# Reading the replacements in a minibinder against a Trichinella protein

The target was a putative immunoglobulin domain protein from Trichinella.

Target sequence: MWLKENVSVTALSSAEMRGELQLRCDAEGYDEPLYRWYHNGHRLRRSERVTWRGRRLTVHAVTVHDNGVYSCEAENSAGIVRSFEDYVLSLPVR

Starting binder sequence: QVEVISLELWRRDPPEARLILRFPAGRGPPRMGAARVRLNPDGEILSIEISRRLRLSPEQRAEAERTVREAVRAAWAEARRRAQ

In silico complex, binder last:
């Protein structure tokens, strides 16, 4: 059982106002990790707008309220590692 | 200038603090990024890592480290008071 200490967040799409933000948690470990997502340090909860499956997070219909830092956390029997080089969403504020 | 918008103290072994920082960028949107602080069990700070996402100058990094250190020391002290 092992879990690499470096976990990161990769954007899979360009985010535009009212578009989708798609992120991937890049973690390496065995067993396959379970994933949690954070926005500005707060645990994200599933909803119609915020969904994830495995290591992929989708935020639908993004607005400036979704701006900020997205972190993920990978956990398996070897431990828990939270990402450090996170994704930062910066939609224009008008 | 650097603002701590989130701080989580993980008091398990080894102790760690995780922060989200915001730095005003003058004319652009504020820059944001994480900081990661490792501590020994007595609450002494062993290291401070600040995300490259913040793109801080050396002067800004020194200021950010001071802000982070103050915030983490305060959170540690509060956590110990609550444990008593």
């Amino acid at each position: 059982m092992w879990l690499k200490e470096n976990v990161s967040v990769t954007a899979l799409s360009s985010a535009e106002m009212r578009g989708e933000l798609q992120l991937r948690c890049d973690a390496e470990g065995y067993d396959e990790p379970l994933y949690r997502w954070y926005h500005n340090g707060h645990r994200l909860r599933r909803s119609e707008r915020v969904t994830w499956r495995g290591r992929r997070l989708t935020v639908h219909a993004v607005t400036v309220h979704d701006n900020g830092v997205y972190s993920c956390e990978a956990e398996n029997s070897a431990g828990i590692v939270r990402s450090f080089e996170d994704y930062v969403l910066s939609l224009p504020v008008r | 200038q650097v603002e701590v918008i989130s701080l989580e103290l993980w008091r398990r072994d080894p102790p760690e603090a995780r922060l989200i920082l915001r730095f005003p960028a003058g004319r652009g949107p504020p820059r944001m990024g994480a900081a990661r602080v490792r501590l020994n069990p007595d609450g002494e700070i062993l290291s401070i890592e600040i995300s490259r996402r913040l793109r801080l100058s050396p002067e800004q990094r020194a200021e950010a480290e001071r802000t982070v250190r103050e915030a983490v020391r305060a959170a540690w002290a509060e956590a110990r008071r609550r444990a008593q």

Every structure and outcome here was computed, and none rests on a binding measurement.

## 1. I5L and R52F

In the starting binder, I5 on strand 1 rested against target N40, while loop residue R52 only grazed target E85. Replacing them with leucine and phenylalanine gave a large predicted loss. No reliable complex emerged, so neither replacement could be blamed individually, and the starting design remained the current lead.

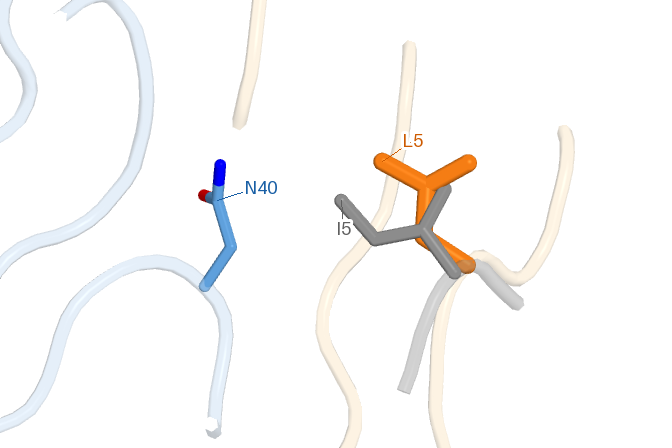
I5L beside target N40, with the old side chain in gray, the new one in orange and the target in blue. Throughout, dashed lines are the polar contacts of just the one model drawn; the text goes by what most predictions agree on, which may be fewer bonds.

## 2. A34V and E49Q

Binder A34 (strand 3) and E49 (strand 4) both lay against target F84. The design was far inferior by the score. Both new residues still met that ring, and V34 also reached target D86. Binder R53 gained a salt bridge to target E85 but left target V88, and binder I5 lost target N40. The bulkier valine may have nudged the binder out of position.

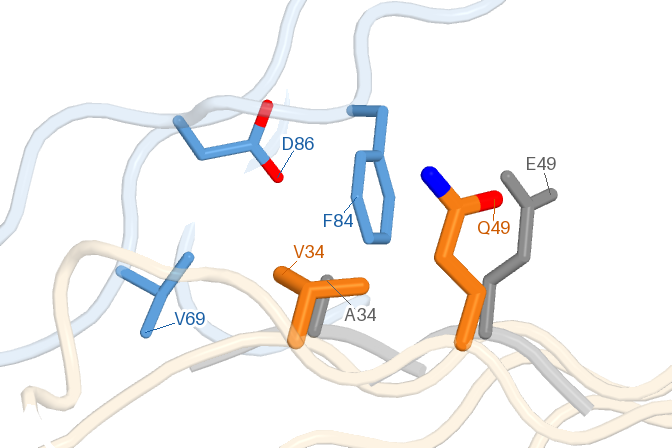
A34V and E49Q with target V69, F84 and D86.

## 3. S6H, R36F and I50V

Binder S6 (strand 1) brushed target N40 and G41. R36 (strand 3) leaned on target F84, which I50 (strand 4) scarcely reached. The combination was predicted to be strongly deleterious. H6 hydrogen-bonded to the backbone of target G41, F36 stayed on target F84, and V50 made no lasting contact. Binder R53 traded packing on target V88 for target D86. These modest shifts did not explain so large a drop.

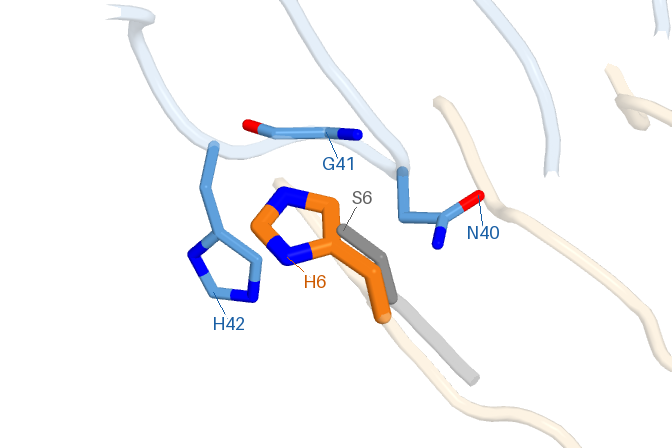
S6H next to target N40, G41 and H42.

## 4. E8G and M32V

On the binder's first strand, E8 formed a salt bridge with target R82, and on its third, M32 covered target G68 and V69. A large predicted loss followed, with no dependable placement of the binder. Glycine cannot form that bridge and tends to destabilize strands, while valine lacks methionine's reach, so either could have contributed.

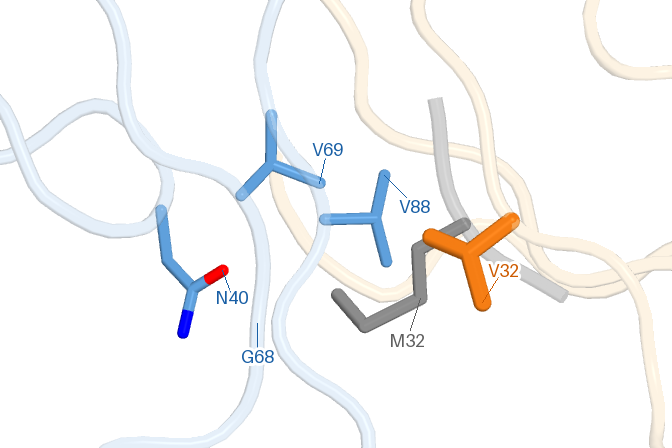
M32V facing target N40, G68, V69 and V88.

## 5. M32H and E49L

These replacements affected binder M32, over target G68 and V69, and E49, against target F84. By the score, the result was much inferior to the current lead. L49 kept its contact, but H32 retained only target G68, and binder R53 came off target V88. A new hydrogen bond from binder S6 to the backbone of target N40 was not enough. Histidine may have been too short and polar for this patch.

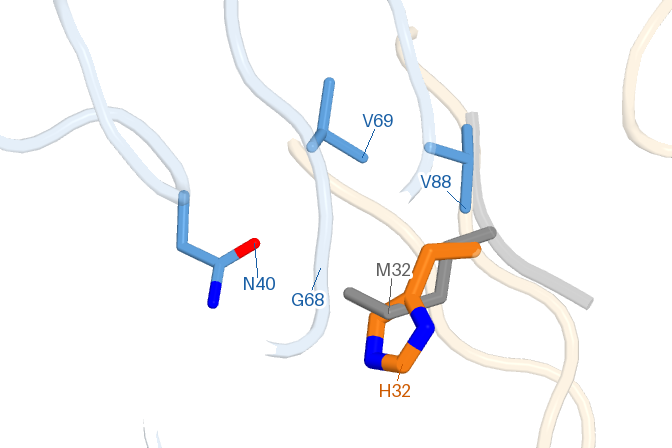
M32H with target N40, G68, V69 and V88.

## 6. A34K and S51E

Binder A34 sat against target F84, and loop residue S51 hydrogen-bonded to target E85. The pair was predicted to be highly deleterious, and the complex could not be modelled with confidence. Plausibly, lysine crowded the ring, or the new glutamate was repelled by target E85.

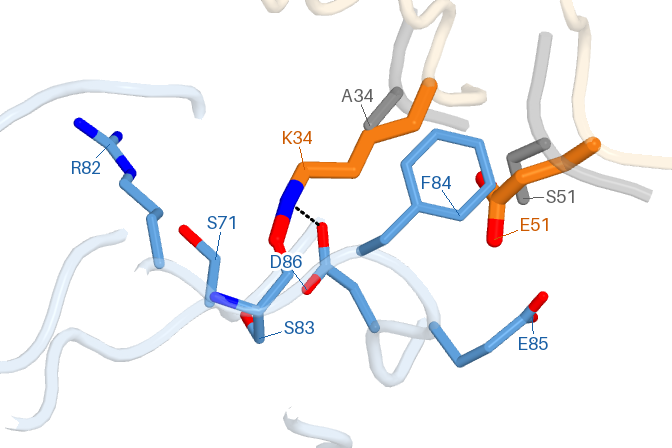
A34K and S51E near target S71 and the stretch from R82 to D86.

## 7. A35N, R36Q and R53K

On binder strand 3, A35 skimmed target F84 and R36 packed against it. Loop residue R53 hydrogen-bonded to the backbone of target D86 and touched target V88. The predicted loss was large, and no trustworthy pose was found. Lysine keeps arginine's charge but lacks its broad, hydrogen-bonding guanidinium group, which was one possible cause among three replacements.

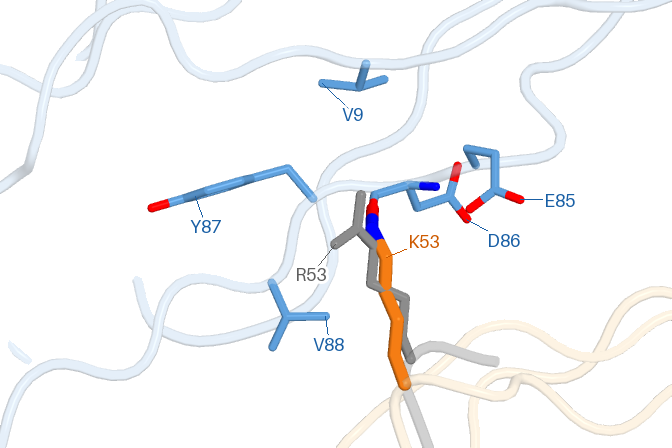
R53K alongside target V9, E85, D86, Y87 and V88.

## 8. R36N and E49W

Binder R36 and E49 both contacted target F84, from neighboring strands. This design proved far inferior by the score and had no convincing docked arrangement. Shortening one side chain while greatly enlarging the other may have spoiled the seat for the target's ring.

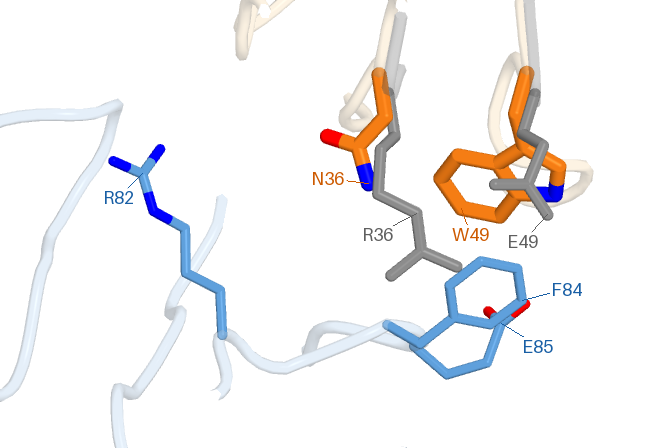
E49W and R36N with target R82, F84 and E85.

## 9. E8D, A34L and R52K

In the binder, E8 paired with target R82, A34 touched target F84, and R52 lay at the edge of target E85. Together the replacements were predicted to be severely deleterious, leaving the binder's position uncertain. Both charges were preserved, so geometry was the likelier problem, perhaps leucine's bulk where only a methyl group had been.

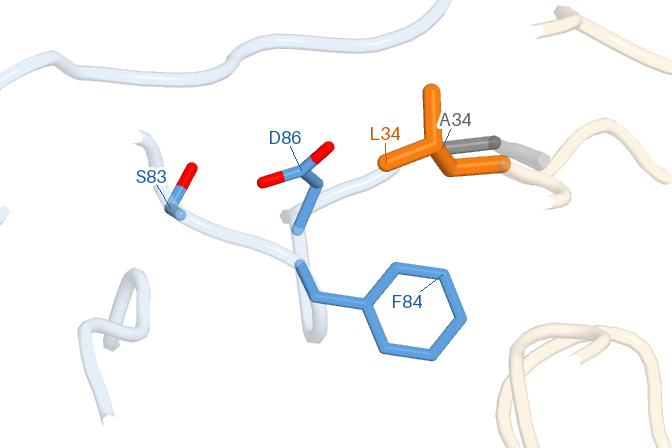
A34L beside target S83, F84 and D86.

## 10. P29N, R36K and I50F

Binder loop residue P29 had no persistent contact with the target. R36 rested on target F84, and I50 only just reached it. The design was superior by the score and became the current lead, carrying all three replacements forward.

N29 packed against target S90 and hydrogen-bonded to the backbone of target S90 and L91. Binder R12 also found the backbone of target I80, while K36 and F50 behaved much like their predecessors. Asparagine can donate hydrogen bonds and proline cannot, so a new hold near the target's C-terminus was a plausible reason, though P29N was not tested alone.

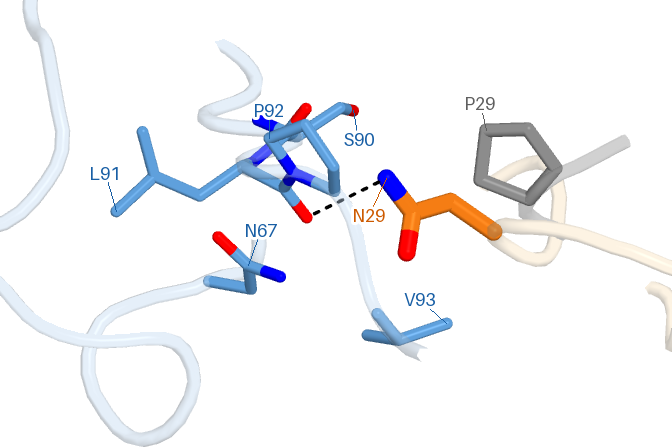
P29N with target N67, S90, L91, P92 and V93.

## 11. S6N and M32Y

In the current lead, binder S6 lightly touched target N40, G41 and H42, and M32 lay across target G68 and V69. The pair brought a predicted gain, and both replacements were kept in the new current lead.

N6 packed against target N40 and G41, while Y32 spanned target N67, G68 and V88. The nearby binder loop settled too: N29 met target P92, and P30 touched target V93 and made a backbone hydrogen bond to target S90. The binder gave up its bonds to target I80 and L91, along with R18's packing on target R82. Tyrosine's long, flat side chain may have covered this surface better than methionine, valine or histidine, although N6 could share the credit.

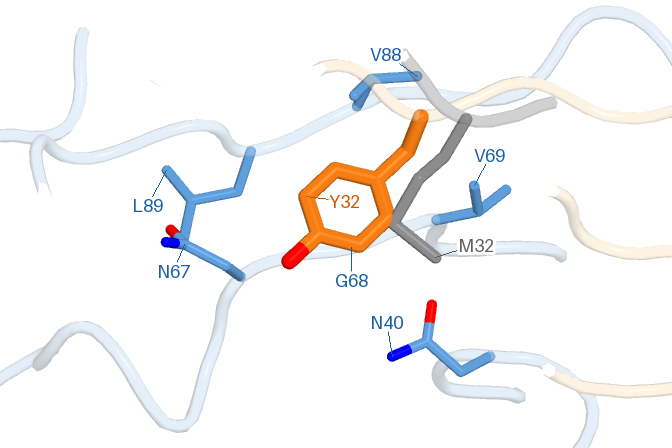
M32Y among target N40, N67, G68, V69, V88 and L89.

## 12. I5L, R18Q and G33L

Binder I5 packed against target N40, R18 (strand 2) hydrogen-bonded to the backbone of target S83, and G33 (strand 3) grazed target V69. The outcome was a large predicted loss. L5 and Q18 kept only faint contacts, and L33 had no stable partner. Binder A34 also left target F84, and binder S51 lost its bond to target E85, suggesting that the sheet had loosened across the interface.

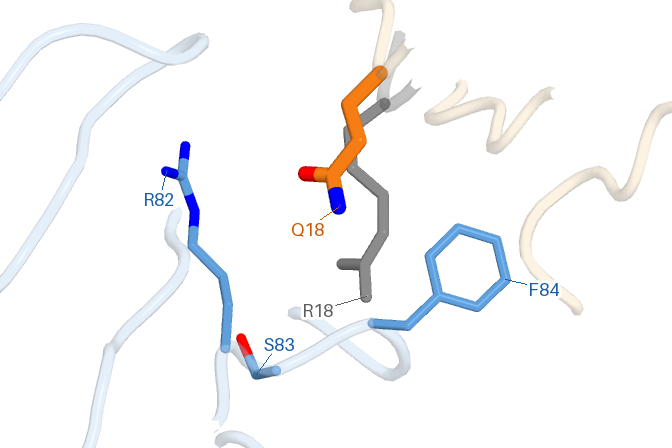
R18Q near target R82, S83 and F84.

## 13. I20L, A34M and R53N

Binder I20 (strand 2) contacted target N40 and V69, and A34 contacted target F84. R53 now hydrogen-bonded to the backbone of target V9 and D86. The design was markedly inferior by the score, with no credible pose. Asparagine was probably too short to bridge those backbone sites, and methionine was another larger residue at position 34, but their effects could not be separated.

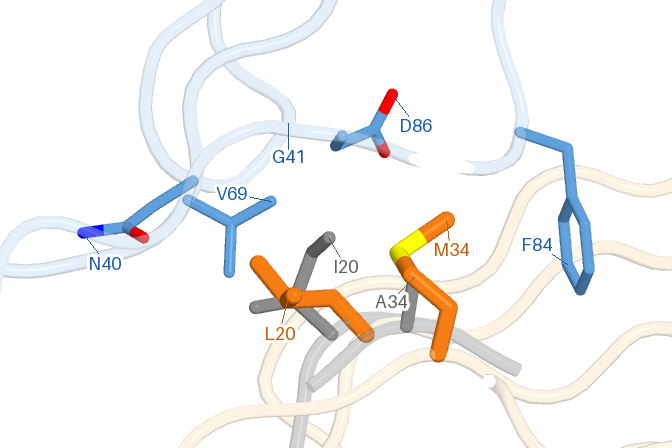
I20L and A34M with target N40, G41, V69, F84 and D86.

## 14. E8D, E49D and R52L

Binder E8 paired with target R82, and E49 touched target F84 close to the like charge of target E85. In the current lead, R52 held target E85 through packing, a backbone hydrogen bond and a salt bridge. The replacements were predicted to be deleterious.

D8 preserved its salt bridge, but D49 hardly reached the ring. L52 kept the packing and backbone bond while losing the charge pair, and binder S51 exchanged its bond to target E85 for contact with target F84. A weaker hold on that glutamate was a likely contributor.

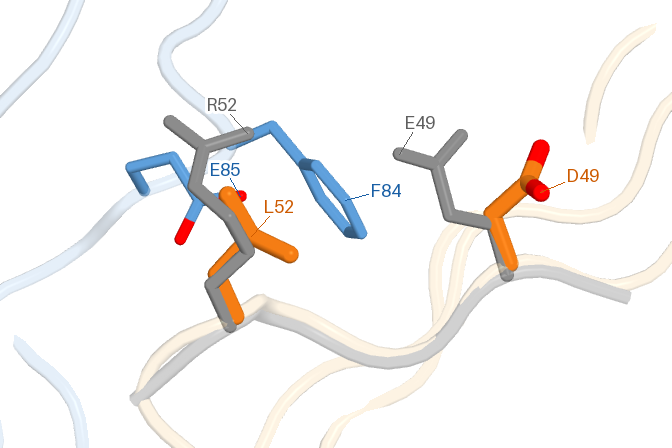
R52L and E49D beside target F84 and E85.

## 15. Y32H and R53K

Binder Y32 covered target N67, G68 and V88, while R53 bonded to the backbone of target V9 and D86. Changing both caused a large predicted loss, and the binder had no well-defined placement. Each replacement kept a broad resemblance, an aromatic ring or a positive charge, but probably sacrificed useful reach or hydrogen bonding.

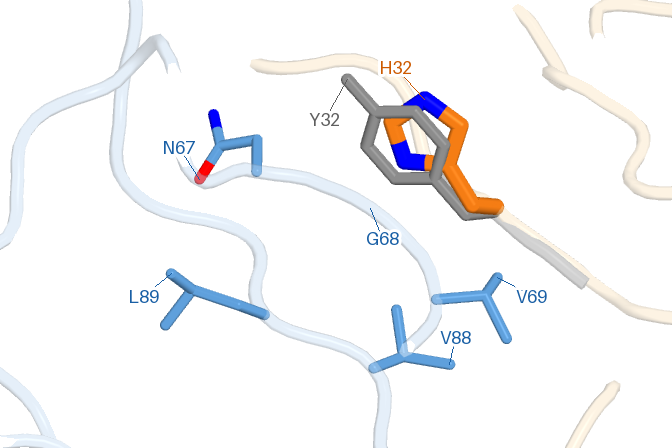
Y32H laid onto the earlier design's pose, with target N67, G68, V69, V88 and L89.

## 16. P30A and G33A

Binder loop residue P30 touched target V93 and made a backbone hydrogen bond to target S90, while G33 was in marginal contact with target V69. The double alanine design was inferior by the score. A33 changed little, but A30 lost both interactions and merely brushed target S90. Proline's ring may have supplied a packing surface while holding the loop in shape.

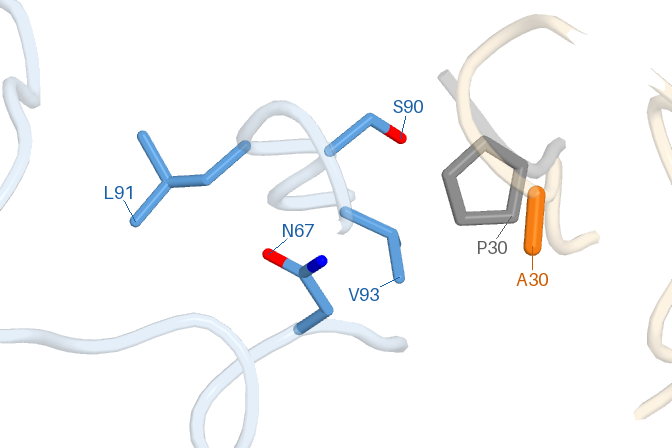
P30A with target N67, S90, L91 and V93.

## 17. I5N and E49L

Binder I5 lay against target N40, and E49 against target F84, near target E85. The pair was predicted to be strongly deleterious. L49 kept the ring contact and removed the like charge, but N5 almost lost target N40. Binder P30 lost its bond to target S90 and binder Y32 left target V88, though binder N29 gained a bond to the backbone of target V93. Isoleucine's branched shape may have helped seat the sheet, as leucine had also fared poorly there.

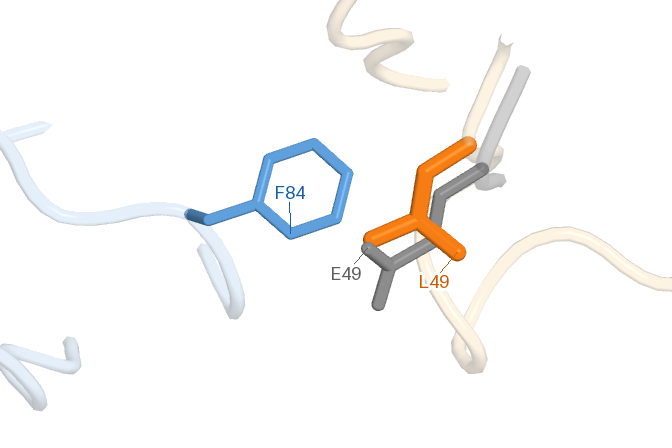
E49L against target F84.

## 18. R18L and P30D

Binder R18 hydrogen-bonded to the backbone of target S83, and P30 engaged target S90 and V93. A predicted loss resulted. L18 packed against target R82, but its side chain could offer no hydrogen bond. D30 kept the backbone bond to target S90 yet, like alanine, missed target V93, again suggesting a role for proline's ring. Binder S51 and R53 also lost their bonds to target E85 and V9, respectively.

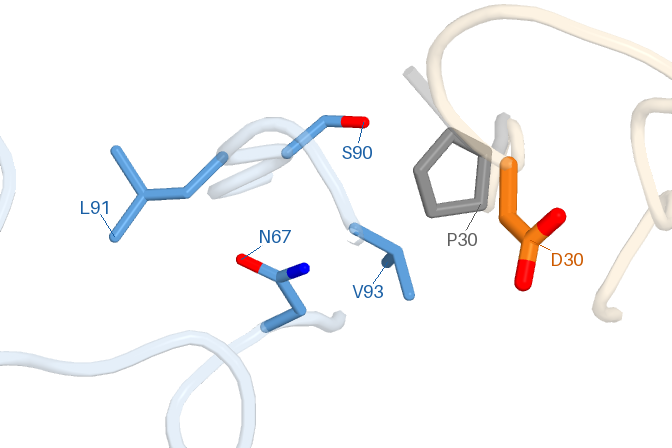
P30D near target N67, S90, L91 and V93.

## 19. K36E and E49D

Binder K36 and E49 both packed against target F84. The design was far inferior by the score. E36 still touched the ring, D49 nearly lost it, and binder R53 lost its bond to target V9. Two neighboring acids may have repelled each other and the acidic target E85 and D86, although the contacts did not establish this.

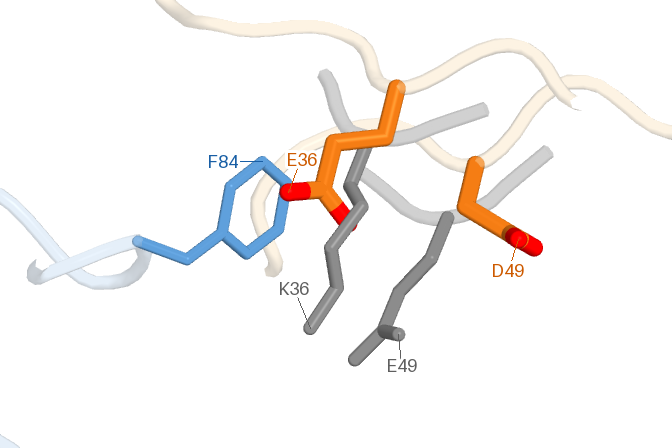
K36E and E49D around target F84.

## The best design and what the target favors

Design 11 was the best overall, combining S6N, P29N, M32Y, R36K and I50F. It was far superior to the start by the score, and its interface was predicted with confidence.

Final binder sequence: QVEVINLELWRRDPPEARLILRFPAGRGNPRYGAAKVRLNPDGEILSIEFSRRLRLSPEQRAEAERTVREAVRAAWAEARRRAQ

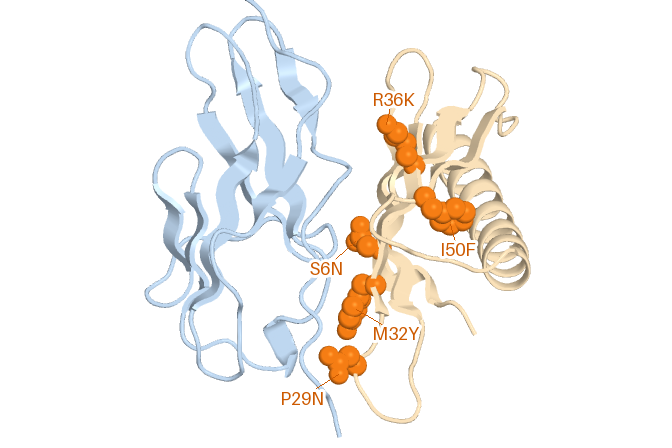
The whole final complex, with the target in pale blue, the binder in pale orange and the side chains that differ from the start as orange spheres.

Because replacements always came in groups, these single-position preferences are inferences. Around target F84, the predictions favor a small alanine at binder position 34, a long positive side chain at 36 and glutamate at 49. Every design that enlarged A34 or replaced E49 lost ground, even those that removed the like charge near target E85.

At target E85 and D86, they favor hydrogen-bond donors and positive charge: binder S51, R52 and R53, with the last also reaching the backbone of target V9. Binder E8 supplies the opposite charge for target R82, binder W10 packs against that same residue, and binder R18 bonds to the backbone of target S83.

On the target's loops, the predictions favor isoleucines at binder positions 5 and 20 and asparagine at 6, all against target N40. They also favor a broad tyrosine at 32 over target N67, G68 and V88, and binder N29 and P30 along target S90 to V93.

The predictions argue against extra bulk at binder position 34, added acids at 36 or 51, and shorter residues at 32 or 53. Even conservative replacements, such as isoleucine to leucine or R53K, call for caution.